Engineer: A tyrosine stands midway along a helix of our target, the GPW/gp25 family protein from Moraxella, with leucines on either side.

The target sequence is MISRHDGQVMSHIDQIRQSITDILTTPVGSRVMRRDYGSLLPELIDRPIDDVLILQAYSAIYTALLRWENRVIIEAISIGQVKQGILEVRLYAHLAEFGVDGVLDVGVALS

The starting minibinder is SAARRRFLRRLRQYIRVAIKIIKLASKIIKRIMKKKDDPDAEKKIEEVLETLGNFLGPLYDMLFEDFLKAIQ

Predicted complex (target, then binder):
């Protein structure tokens, strides 16, 4: 847990976490006004968990965040277990605007 | 300028990501080739190569768009 810093910084970090969650859980093509918004990650449903799926998940996450969330620089991604159709993703990111590094956990429904 | 510095930061980010994905794909292909008893080996390699192609194309497009913005 991050110790006390500016409360405004924590609010902005929470906004970024919510943006990342929305991007990764929004299937590409599901928004009428922005059909390329989102990621291909939700489309990996019902696929066997193997090296190919992991490669596809990494590719989907990096591409979507490079395109839609410019406030962070993703240094590394750790893909956790898939439990009950939810893929656990841990992002190691640098938030250049605030000069901090952080860990962001996101659960993505693969259904 | 600020625009040029932003583009160079994005370029380094794109290159770093591309390298990570290519390295992972290479490791997967090497692992598949060591297990020649797998009847799905050829299909898996094709999926890896297709995934790389589908990843690199959009990445190039984003980089080119960022470059065009930076030279204004």
């Amino acid at each position: 847990m991050i110790s006390r810093h500016d409360g405004q910084v924590m609010s902005h970090i929470d906004q970024i976490r919510q943006s990342i969650t929305d991007i990764l859980t929004t299937p590409v093509g599901s928004r009428v006004m922005r059909r390329d918004y989102g990621s291909l990650l939700p489309e990996l449903i019902d696929r066997p968990i193997d090296d190919v799926l992991i490669l596809q998940a990494y590719s989907a996450i990096y591409t979507a965040l490079l395109r839609w969330e410019n406030r962070v620089i993703i240094e590394a991604i750790s893909i956790g277990q898939v439990k009950q159709g939810i893929l656990e993703v841990r992002l190691y990111a640098h938030l250049a605007e605030f000069g901090v590094d952080g860990v962001l956990d996101v659960g993505v429904a693969l259904s | 300028s600020a625009a040029r510095r932003r583009f160079l930061r994005r370029l380094r980010q794109y290159i770093r990501v591309a390298i990570k994905i290519i390295k992972l794909a290479s490791k997967i292909i090497k692992r598949i080739m060591k297990k020649k008893d797998d009847p799905d080996a050829e299909k898996k390699i094709e999926e890896v190569l297709e995934t790389l192609g589908n990843f690199l194309g959009p990445l190039y497009d984003m980089l080119f768009e960022d470059f065009l913005k930076a030279i204004q």

Analyst: Two binder helices lie across that patch. All structures and outcomes here come from computation, so a verdict reflects a predicted interface and no measured affinity. Swaps are always in the binder, and the partners they touch are the target's.

Engineer: Take I to M at position 21, I to T at 28, E to D at 65 and A to L at 70.

Analyst: On the first helix, I21 touches target Y58, S59 and Y62, and I28 touches D51; the others have no steady partner. Predicted binding is unchanged. M21 also reaches L55, but binder L24 loses it, perhaps an even trade. The start remains the running best.

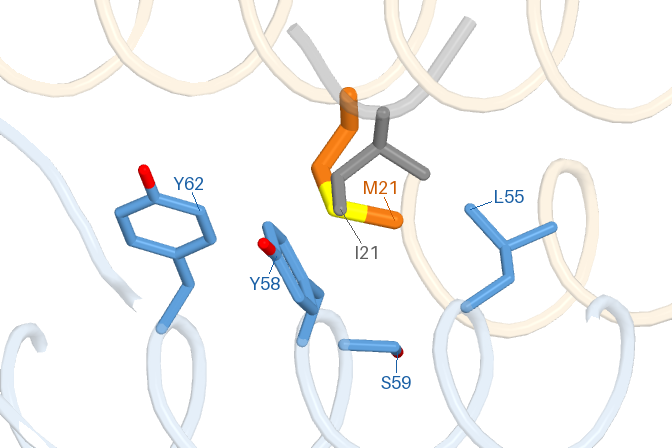
I to M at position 21, with the old side chain gray, the new orange, and target L55, Y58, S59 and Y62 blue. These views use one predicted model apiece and draw its polar contacts as dashes; the text counts only contacts that most of the models share.

Engineer: What about A to T at position 25, R to W at 31, E to Q at 47 and L to H at 59?

Analyst: A25 rests on target L55, R31 forms a salt bridge with D51, E47 meets V52, and L59 grazes L66. The variant scores far below the start. It has no reliable placement, so contacts cannot explain why, though tryptophan cannot supply arginine's charge.

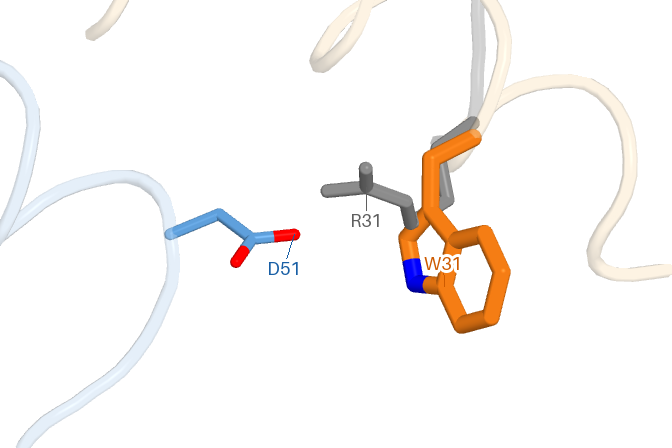
R to W at position 31, with target D51.

Engineer: And R to N at position 31 with L to F at 59?

Analyst: Again, R31 pairs with target D51 and L59 brushes L66. This is expected to be a weaker binder. Neither replacement holds a contact. The lost charge pair is a plausible cause, though neither swap is isolated.

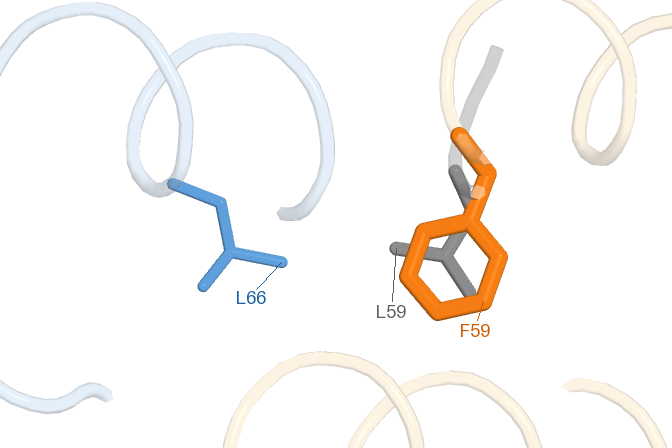
L to F at position 59, with target L66.

Engineer: How about I to G at position 21 and T to M at 51?

Analyst: I21 covers target Y58, S59 and Y62, while T51, on the second helix, touches L55 and hydrogen-bonds to Q56. Predicted binding is greatly reduced. G21 only skims L55, M51 keeps its neighbours without the hydrogen bond, and the binder shifts, separating its R10 and V17 from target L66. Glycine may hollow out the interface and loosen the helix, but either swap could contribute.

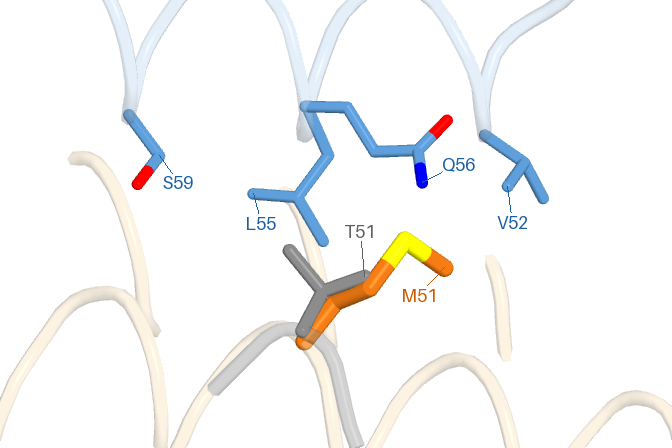
T to M at position 51, with target V52, L55, Q56 and S59.

Engineer: Consider I to T at position 28 and L to A at 63.

Analyst: I28 lies against target D51, and L63 has no steady partner. The pair is predicted to improve binding, making this the running best. T28 keeps D51, and binder F55 gains target L40, A60 and T63, although I21 loses Y58 and E47 loses V52. A smaller residue at 63 may let the second helix settle differently, but the swaps' shares are unknown.

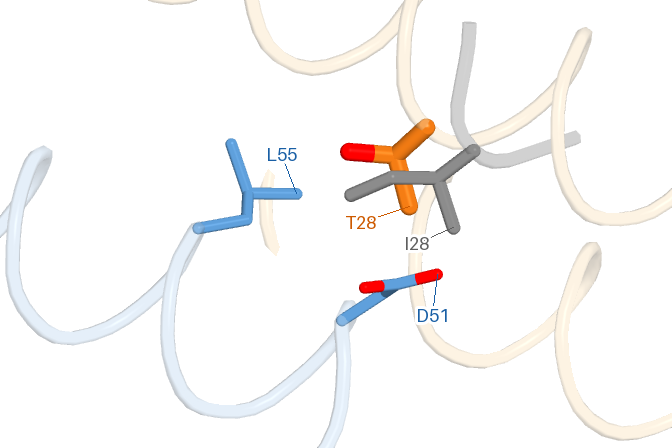
I to T at position 28, with target D51 and L55.

Engineer: From there, what of I to M at position 21 and P to G at 39?

Analyst: I21 now rests on target S59, while P39 sits in a loop without a partner. The variant scores level with the running best and is set aside. M21 spreads over L55, Y58, S59 and Y62, but binder A25 and F55 lose contacts, possibly cancelling the gain.

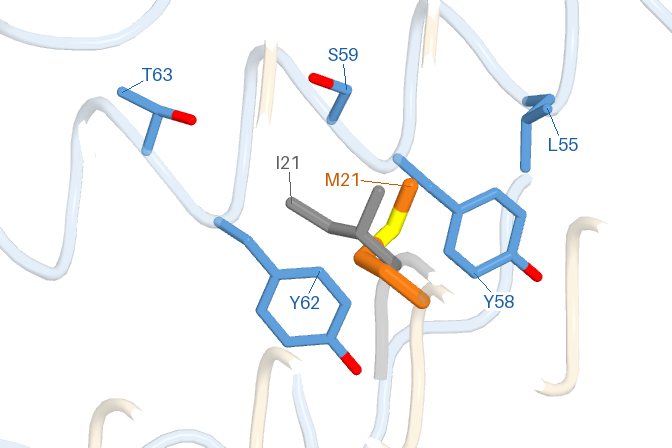
I to M at position 21, with target L55, Y58, S59, Y62 and T63.

Engineer: What about V to T at position 17, I to M at 21, K to E at 27 and P to A at 58?

Analyst: V17 touches target Y62 and L66, I21 touches S59, and the others lack steady partners. This variant is predicted to bind more tightly, and all four swaps carry forward. T17 keeps its neighbours, M21 spans L55 to Y62, and A58 grazes T63. Binder K20 gains a salt bridge to E75 and a hydrogen bond to the I74 backbone. Removing proline may regularize the second helix, though no single swap can take the credit.

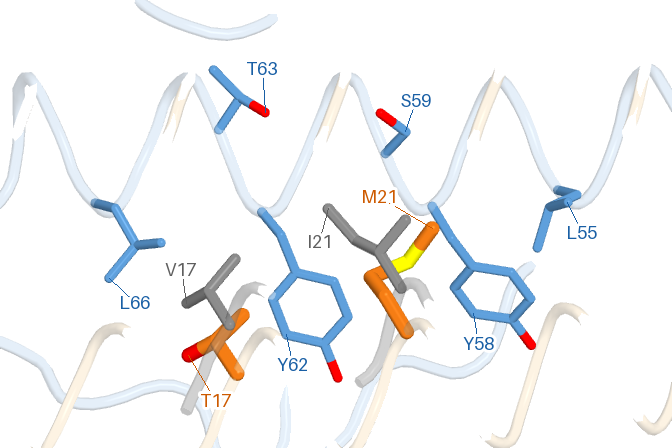
I to M at position 21 and V to T at 17, with target L55, Y58, S59, Y62, T63 and L66.

Engineer: And R to N at position 6 with K to I at 20?

Analyst: R6 brushes target N70, and K20 bonds to I74 and E75. Predicted binding is unchanged, so the running best stays. N6 has no partner, I20 leans on Y62, and binder R16 loses its salt bridge to E75. Nonpolar packing may compensate for the polar losses.

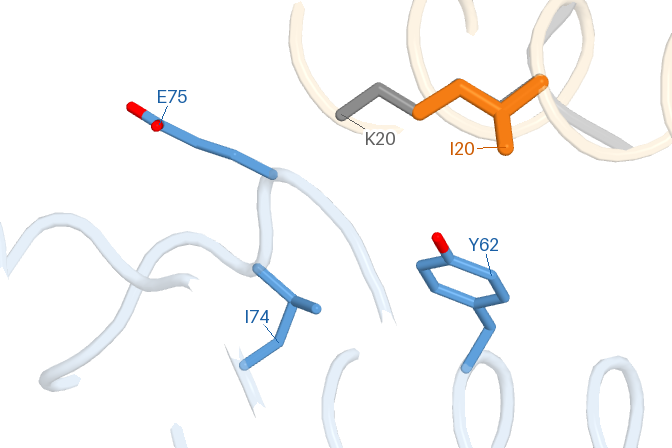
K to I at position 20, with target Y62, I74 and E75.

Engineer: Take K to Q at position 20, M to F at 21, L to R at 24 and F to Q at 55.

Analyst: K20 holds target I74 and E75, while M21, L24 and F55 together cover target L55, Y58, S59 and Y62. These swaps are predicted to impair binding severely. No trustworthy arrangement emerges, so it is only an inference that added bulk and polarity disrupt the central packing.

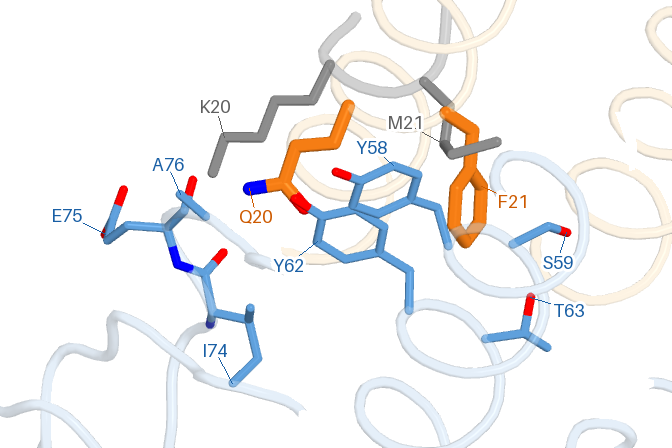
M to F at position 21 and K to Q at 20, laid onto the earlier design's pose, with target Y58, S59, Y62, T63, I74, E75 and A76.

Engineer: How about R to T at position 10 and F to Y at 55?

Analyst: R10 hydrogen-bonds to target N70 and the L66 backbone, and F55 presses against S59 and Y62. The variant scores far below the running best. T10 loses touch, Y55 keeps the same neighbours, and binder M62 leaves L66. Burying tyrosine's hydroxyl could be costly, but the contacts don't establish that.

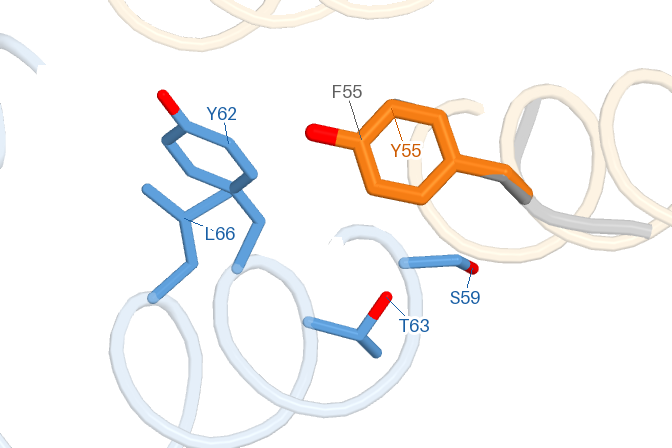
F to Y at position 55, with target S59, Y62, T63 and L66.

Engineer: What of L to I at position 24 and E to D at 47?

Analyst: L24 meets target Y58, and E47 meets V52. Binding is expected to stay about the same, and neither swap is kept. Both contacts survive and I24 adds L55, suggesting that similar side chains serve equally well here.

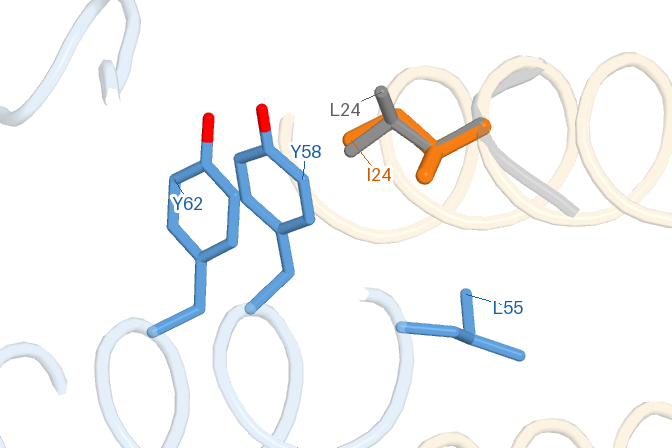
L to I at position 24, with target L55, Y58 and Y62.

Engineer: Consider R to N at position 10, Q to R at 13, L to I at 24 and E to N at 47.

Analyst: R10 bonds to target L66 and N70, Q13 touches L66 and I73, L24 touches Y58, and E47 touches V52. This scores alongside the running best, which stands. N10 and N47 keep only glancing contact, while I24 adds L55. R13 hydrogen-bonds to the N70 backbone, perhaps standing in for R10.

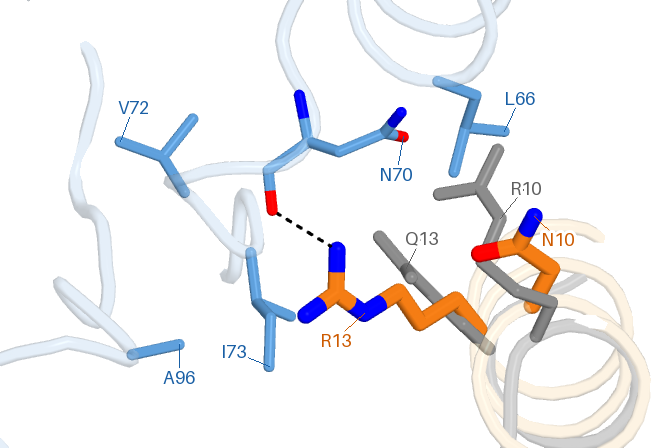
Q to R at position 13 and R to N at 10, with target L66, N70, V72, I73 and A96.

Engineer: And R to H at position 10 with E to D at 47?

Analyst: R10 has those bonds to target L66 and N70, and E47 rests on V52. Predicted binding is unchanged, and nothing carries forward. D47 keeps V52, while H10 has no steady contact. R10's bonds thus look dispensable, casting more suspicion on binder Y55 in the earlier drop.

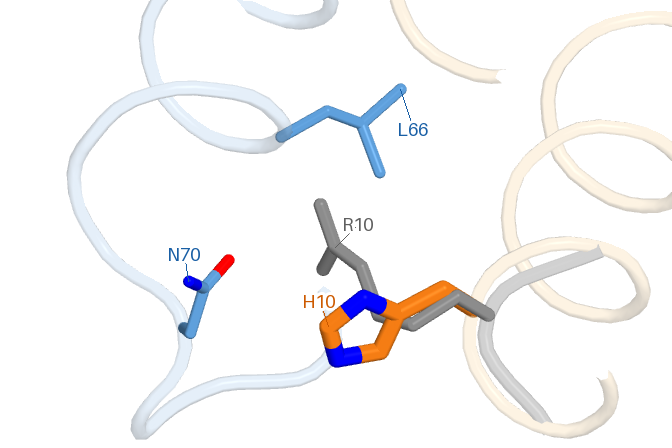
R to H at position 10, with target L66 and N70.

Engineer: What about Y to W at position 14, R to K at 16, L to K at 24 and R to Y at 31?

Analyst: Y14 touches target L66 and L24 touches Y58, while R16 pairs with E75 and R31 with D51. The variant is predicted to bind more weakly. W14, K24 and Y31 still make contact, but both salt bridges vanish, as does one from binder K35 to D51. Lost charge pairing may be responsible, or lysine's charge beside target L55 and Y58.

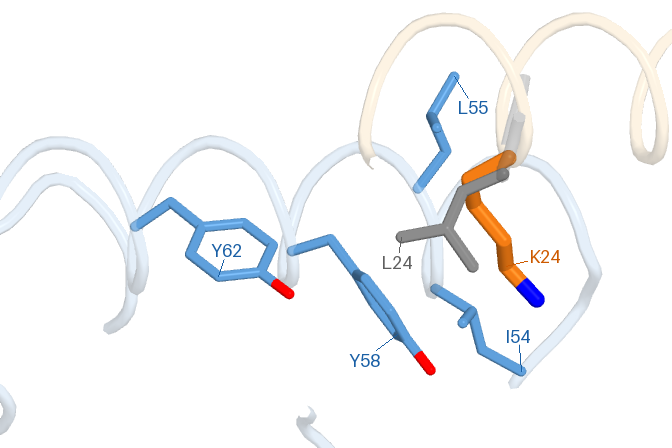
L to K at position 24, with target I54, L55, Y58 and Y62.

Engineer: Take K to P at position 20, M to T at 21, T to W at 28 and K to Y at 35.

Analyst: K20 holds target I74 and E75, M21 fills the centre, and T28 and the loop's K35 meet D51. This is expected to be a much weaker binder. P20 and Y35 have no partners, and T21 merely grazes L55 and Y62, although W28 adds I54 and L55. Proline probably distorts the helix, and threonine may leave the centre underfilled.

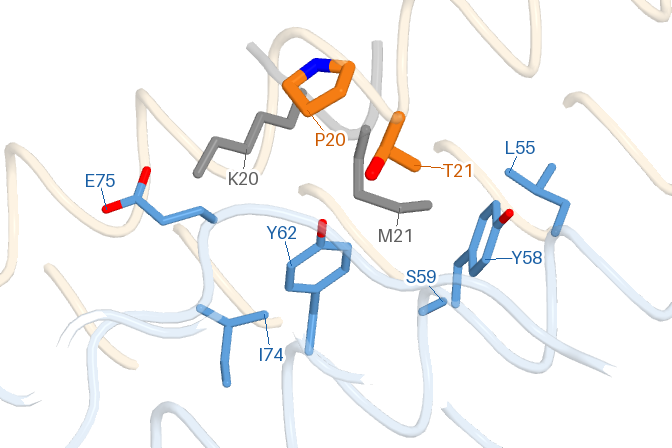
M to T at position 21 and K to P at 20, with target L55, Y58, S59, Y62, I74 and E75.

Engineer: How about R to H at position 10, K to R at 20, L to F at 24 and T to S at 51?

Analyst: R10 bonds to target L66 and N70, and K20 to I74 and E75. L24 touches Y58, and T51 touches L55 and Q56. Predicted binding is reduced. H10 loses contact, R20 keeps the salt bridge, and F24 adds I54 and L55. S51 still hydrogen-bonds to Q56 but no longer packs there or against L55. The missing methyl group may matter, as may crowding at 24.

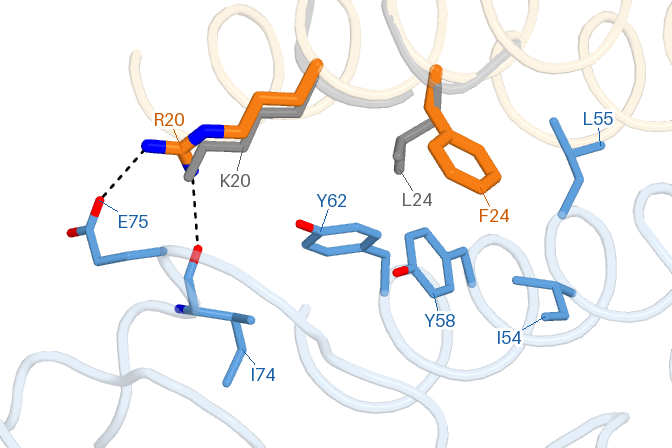
K to R at position 20 and L to F at 24, with target I54, L55, Y58, Y62, I74 and E75.

Engineer: Which design is best overall?

Analyst: The seventh variant, which carries T17, M21, E27, T28, A58 and A63. It scores far above the start, with a confidently predicted interface.

Its sequence is SAARRRFLRRLRQYIRTAIKMIKLASETIKRIMKKKDDPDAEKKIEEVLETLGNFLGALYDMAFEDFLKAIQ

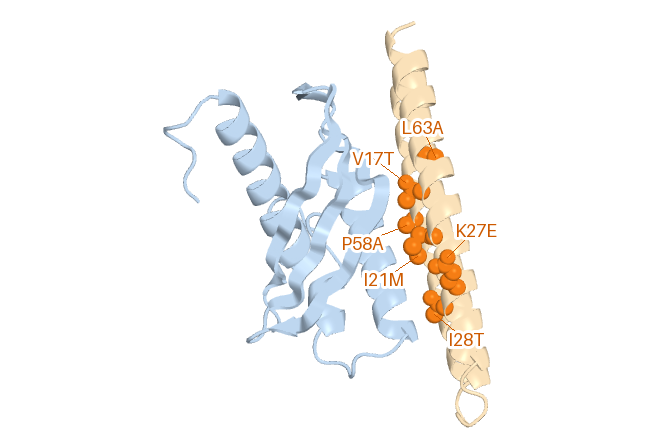
The whole final complex, target pale blue and binder pale orange, with side chains that differ from the start as orange spheres.

Engineer: So what does this target want from a binder?

Analyst: Since the swaps come in groups, the lessons are inferences. The predictions favor a nonpolar centre over target L55, Y58, S59 and Y62, with methionine or isoleucine at binder position 21, leucine or isoleucine at 24, and phenylalanine at 55. Threonine at 17 fits against target Y62 and L66, and threonine at 51 offers Q56 both packing and a hydrogen bond. Alanines at binder positions 58 and 63 accompany the gains.

At the edges, they favor positive side chains, with binder R31 and K35 facing target D51, and R16 and K20 facing E75. Every variant lacking R31 scores below its running best, whereas the E75 bridges and binder positions 10 and 47 are more forgiving. The predictions argue against very small residues at 21, proline at 20, and polar or charged groups at 24 and 55.